# Editing a minibinder against a beta-lactamase superfamily protein

The target is a beta-lactamase superfamily domain-containing protein from Actinomycetes, possibly a single domain of it. Its site combines strands with neighbouring helices and loops, and the binder is an 89-residue minibinder.

Target sequence: MGQRVAFVMDTRLCDAVHTLADGADLLVVESTFLEEDAAQARAYGHLTARQAATAAAECGVRRLVLTHFSQRYPDPSRFRDEAAEVFDGDLVVAADLMIVPVPRRA

Starting binder: DVDIEIDPEVLEELKKDAENVTIVIDPNNGSFPFSIEFPDDEPSDVDITLSFRPYRDDDDDDGRSSSEITILNPRNKTFMFVIRKRKIQ

All structures and binding effects here come from computation, not laboratory measurement.

At the start, binder residues 34–38 and 46–50 pair their backbones with two stretches of the target, G2–F7 and L97–V102. Each trial edits the incumbent, the best binder so far, and is compared with it.

## Trial 1: I48L

Does the binder attach to the target better after I48L?

Prediction: No, it attaches less well. Binder I48, in a strand, lies against target L26 and V102 and shares backbone hydrogen bonding with V100. The leucine variant cannot be placed reliably. Leucine is equally hydrophobic, so isoleucine's branching near the backbone, which favors strands, may be what matters.

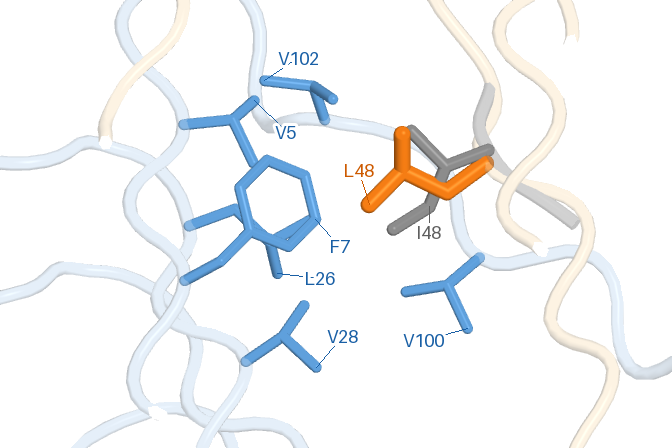
I48L near target L26, V100 and V102, with the old side chain gray, the new one orange and target residues blue. Each close-up shows one of several predicted models, with close polar atoms joined by dashes; the description keeps to bonds found in a majority of the models.

## Trial 2: S35R, F81L, K85V

Do S35R, F81L and K85V together reduce binding?

Prediction: Yes, they reduce it, and the binding position becomes uncertain. In the incumbent, these strand residues meet target R4 and A6, F7, and D10, respectively. Valine cannot keep the lysine's salt bridge to D10, and leucine offers F7 no ring, but no single edit can be blamed.

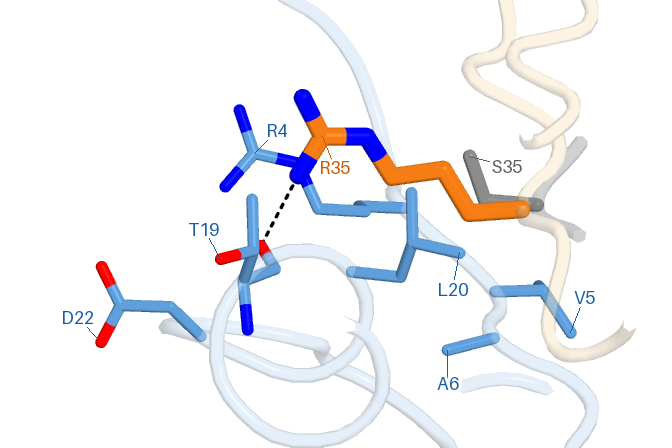
S35R near target R4, A6, T19 and L20.

## Trial 3: S35E

I only have budget for variants that improve binding. Does S35E qualify?

Prediction: It doesn't; binding goes down. Binder S35 touches target R4 and A6, so a negative charge might seem a natural partner for the arginine. Yet no dependable arrangement emerges, and the contacts do not explain why.

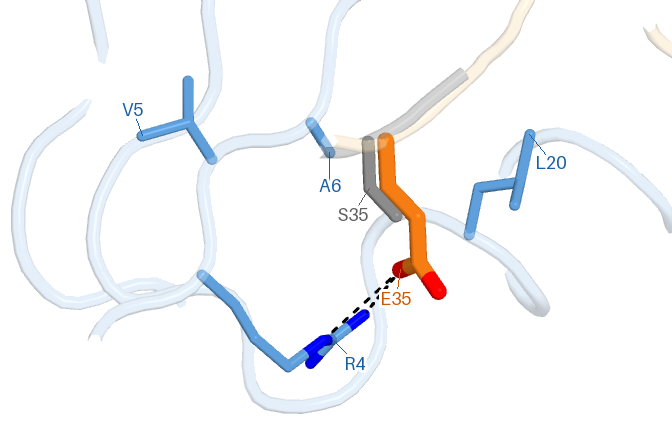
S35E beside target R4, A6 and L20.

## Trial 4: F38E

Does F38E strengthen binding?

Prediction: No, binding gets much weaker. Binder F38 hydrogen-bonds through its backbone to target G2 and Q3 while its ring covers Q3 and V5. With glutamate, the complex is unresolved. Putting a charge where a ring shields a hydrophobic valine probably destabilizes this end of the strand pairing.

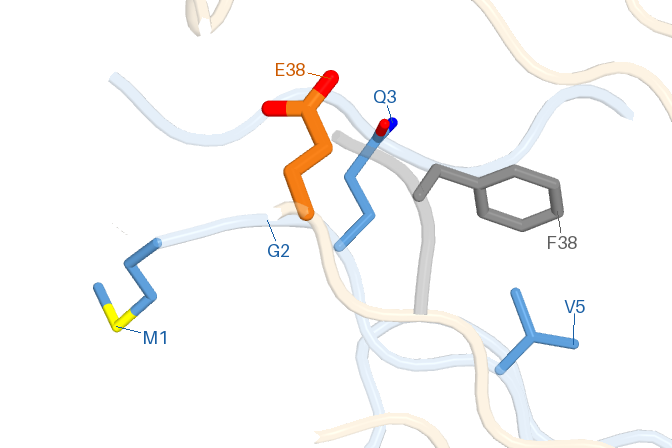
F38E beside target G2, Q3 and V5.

## Trial 5: L50M, P54A, I69L

Is the variant with L50M, P54A and I69L worse at binding than the incumbent?

Prediction: Yes, it is far worse, with no trustworthy placement. Binder L50 contacts target V28 and pairs its backbone with L97. Binder P54 touches target Q71, while binder I69 has no consistent partner. A more flexible side chain at 50 or a looser loop at 54 could contribute, but the effects cannot be separated.

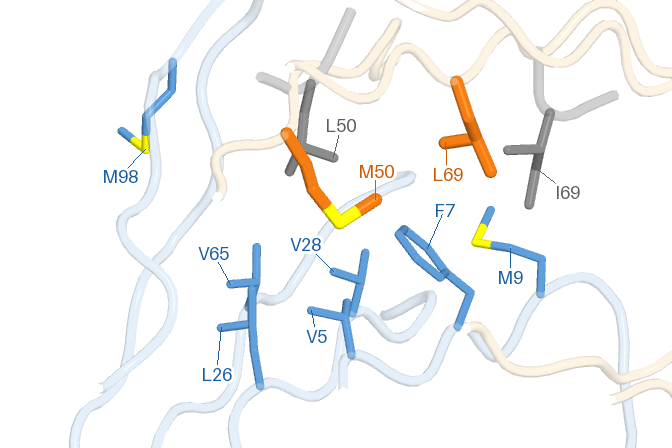
L50M and I69L, overlaid on the earlier design's pose, near target F7, M9 and V28.

## Trial 6: L50A

Does L50A make the binder attach better?

Prediction: No, it attaches less well, and where it sits becomes unclear. Alanine can still make backbone hydrogen bonds, but is probably too short to reach target V28 as leucine does. With methionine also in a losing variant, leucine's size and shape appear to suit this spot.

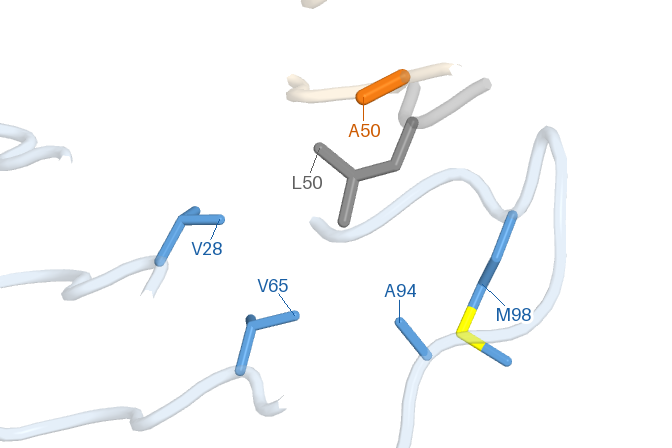
L50A near target V28, V65 and M98.

## Trial 7: P33L, S35R, D47L

Do P33L, S35R and D47L together reduce binding?

Prediction: No, they increase it, and this variant becomes the incumbent. Binder L33 keeps proline's contacts with target V8, V17 and L20 and adds A16. Binder R35, despite the like charge of target R4 nearby, reaches L20 and hydrogen-bonds to the backbone of T19 and L20. Binder L47 rests on target I99 and now P101, a hydrophobic surface that plausibly prefers leucine to aspartate.

Binder F32 also gains backbone pairing with target M9, while binder S67 and F81 lose their contacts. Credit belongs to the set, especially as S35R was also in the weaker variant of trial 2.

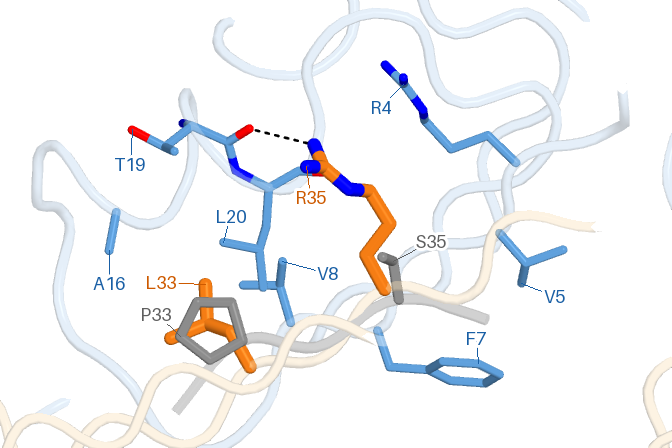
S35R and P33L near target R4, V8, A16, T19 and L20.

## Trial 8: V46Y

If only improved binders make the cut, does V46Y qualify?

Prediction: It qualifies; binding goes up, and the edit is kept. Binder Y46 retains valine's side-chain contact and backbone pairing with target V102, and also reaches Q3. The larger ring seems to bridge the two target stretches that the binder pairs with.

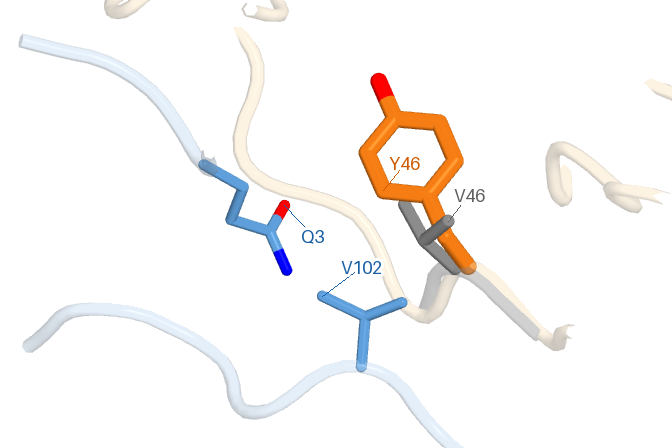
V46Y with target Q3 and V102.

## Trial 9: E37V

Does E37V strengthen binding?

Prediction: No, binding gets weaker. In the incumbent, binder E37 forms a salt bridge with target R4. Valine still touches R4 but cannot pair with its charge, the likely cost. Farther away, binder N29 loses its backbone bond to target R12.

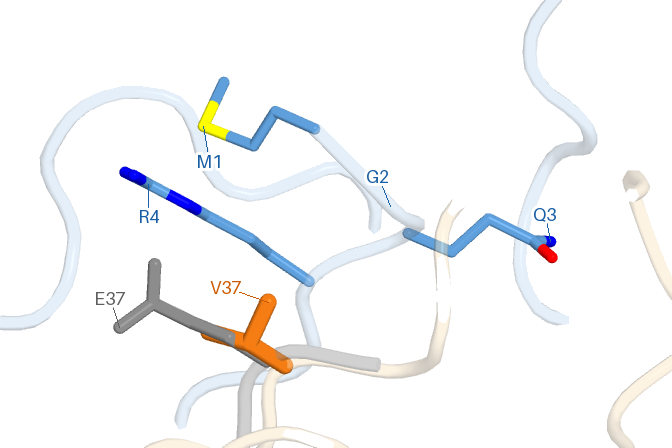
E37V beside target M1 and R4.

## Trial 10: N29Q, P43D, F52R, S67T

Is the variant with N29Q, P43D, F52R and S67T worse at binding than the incumbent?

Prediction: No, it is better, and all four edits carry forward. Binder R52 gives up phenylalanine's contacts along target A94–D96 for a salt bridge with D10 and contact with H68, keeping its backbone bond to D96. Binder D43 engages target R104 and R105, a positive patch that proline only grazed.

Binder Q29 hydrogen-bonds to target T11 as well as R12, while binder T67 has no lasting contact. Better polar matching in the loops may explain the gain, though no edit is isolated.

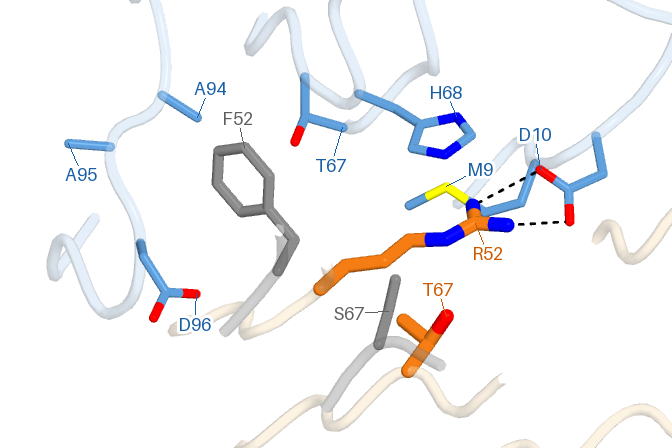
F52R and S67T near target M9, D10, H68 and D96.

## Trial 11: Y55E

Does the binder attach better after Y55E?

Prediction: No, it attaches less well. Binder Y55 nestles among target T32, F33, H46, H68 and S70, with backbone bonds to F69 and Q71. Glutamate holds none of these, suggesting that the tyrosine side chain anchors this loop.

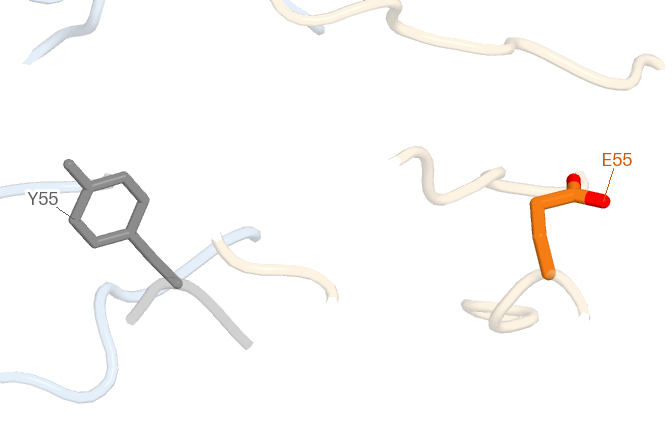
Y55E, with the old binder overlaid on the new pose and no target residue near enough to draw.

## Trial 12: R52F, Y55F, K85H

Do R52F, Y55F and K85H together reduce binding?

Prediction: Yes, they reduce it sharply. Binder F52 returns to target A94–D96, and binder H85 touches target M9, D10 and H68. Both positions lose their salt bridges to D10, although histidine hydrogen-bonds to it. Binder F55 disengages despite keeping a ring. Tyrosine's hydroxyl may matter, but the accompanying edits prevent a firm conclusion.

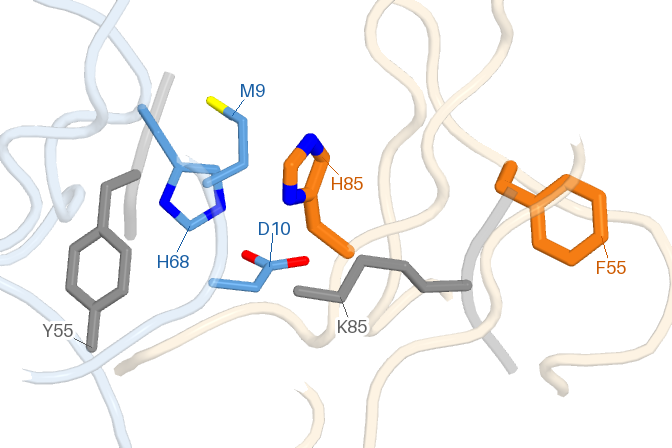
Y55F and K85H, with the old binder overlaid on the new pose, and target M9, D10 and H68.

## Trial 13: V24S, R35E, D45K

My budget covers only better binders. Does the combination of V24S, R35E and D45K qualify?

Prediction: It doesn't; binding drops steeply, leaving no credible placement. Binder V24 only brushes target A16 and L20. R35E removes the arginine that bonds to target T19, and D45K turns a salt bridge with target R104 into potential repulsion. Either could hurt, and glutamate at 35 also fared badly alone.

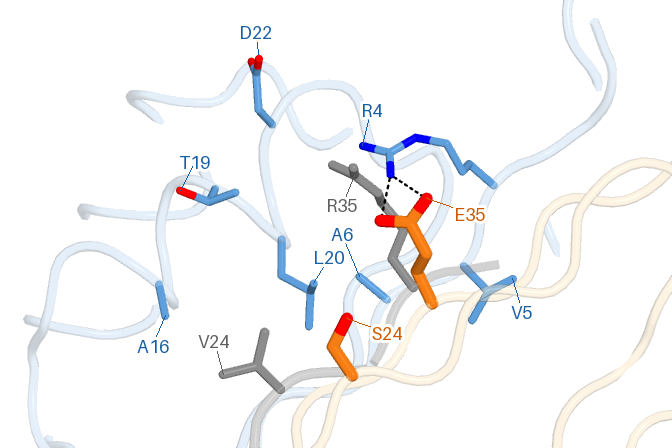
R35E and V24S near target R4, A16, T19 and L20.

## Trial 14: E37I, E42Q, R52K, D57F

Do E37I, E42Q, R52K and D57F together strengthen binding?

Prediction: No, binding gets weaker. Binder I37 touches target M1 and R4 without a salt bridge. Binder K52, though still positive, stays by target D96 and misses D10. Binder F57 loses aspartate's links to target S70 and R72, and binder Q42 only skims target R104 and R105. The lost charge pairs are a plausible shared cause.

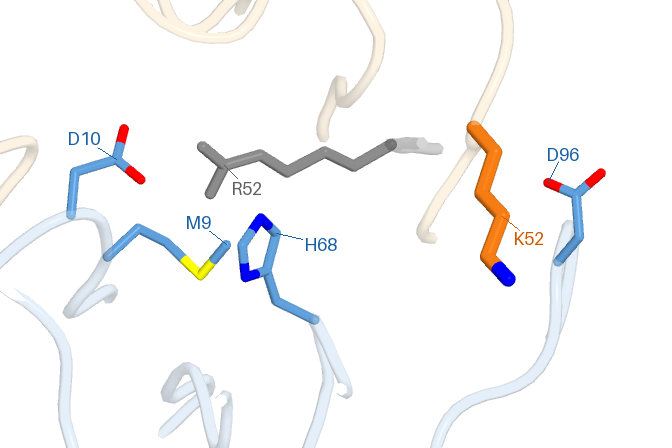
R52K near target D10, H68 and D96.

## Trial 15: K16A, E37D, S44G

Is the variant with K16A, E37D and S44G worse at binding than the incumbent?

Prediction: No, it is better and takes over as incumbent. Binder D37 preserves the salt bridge to target R4 and touches M1, while neighbouring binder F38 regains backbone pairing with target G2. Binder G44 keeps serine's backbone bond to target Q3, and helical position 16 stays off the interface. The shorter acid may let the strand settle closer, but its share is unknown.

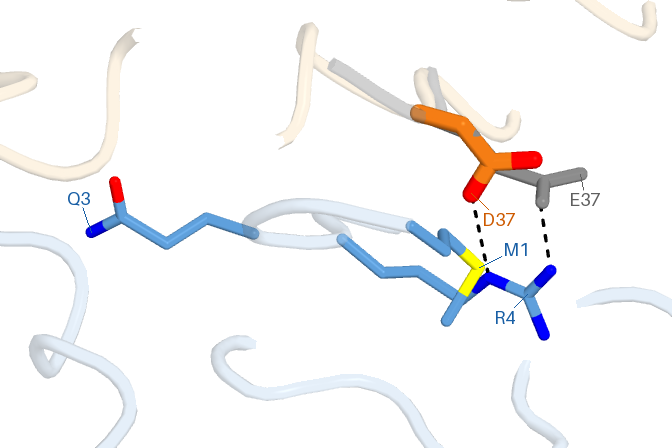
E37D beside target M1, Q3 and R4.

## Trial 16: E42G

Does the binder attach better after E42G?

Prediction: No, it attaches about as before, so the incumbent stays. Binder E42, in a loop, makes only glancing contact with target Q3, and glycine makes none that persists. The side chain appears to contribute little.

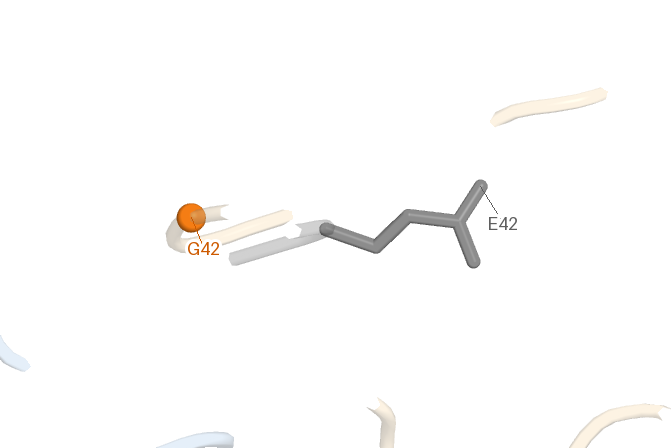
E42G, with no target residue close enough to draw.

## The resulting design

The best design comes from trial 15 and carries K16A, N29Q, P33L, S35R, E37D, P43D, S44G, V46Y, D47L, F52R and S67T. It is predicted to bind far better than the start, with a confidently modelled interface.

Final binder: DVDIEIDPEVLEELKADAENVTIVIDPNQGSFLFRIDFPDDEDGDYLITLSRRPYRDDDDDDGRSSTEITILNPRNKTFMFVIRKRKIQ

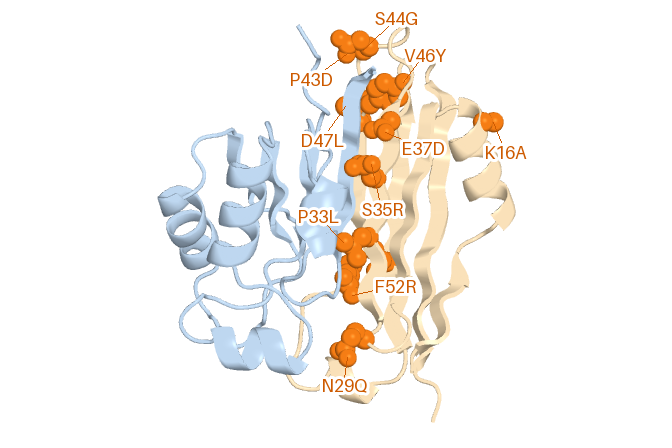
The final complex, with the target pale blue, the binder pale orange and side chains that differ from the start as orange spheres.

## What this target wants

The predictions favor backbone pairing along binder 32–38 and 46–50, supported by well-fitted hydrophobic side chains. Single edits support F38 over target V5, I48 against L26 and V102, leucine at 50, and Y46 spanning Q3 and V102. They also support tyrosine at 55, among the loops around target H68. Leucines at binder 33 and 47 cover hydrophobic patches, though their evidence comes from a combination.

Around this core, the predictions favor complementary charges: binder acids at 37, 45 and 57 facing target R4, R104 and R72, and binder R52 and K85 facing target D10. Apart from the acid at 37, these rest on grouped edits, as does arginine at 35.

They disfavor glutamate at binder 35, 38 or 55, hydrophobic replacements at 37, and alanine at 50. Even a swap as mild as I48L lowers predicted binding, so shape appears to count alongside chemistry.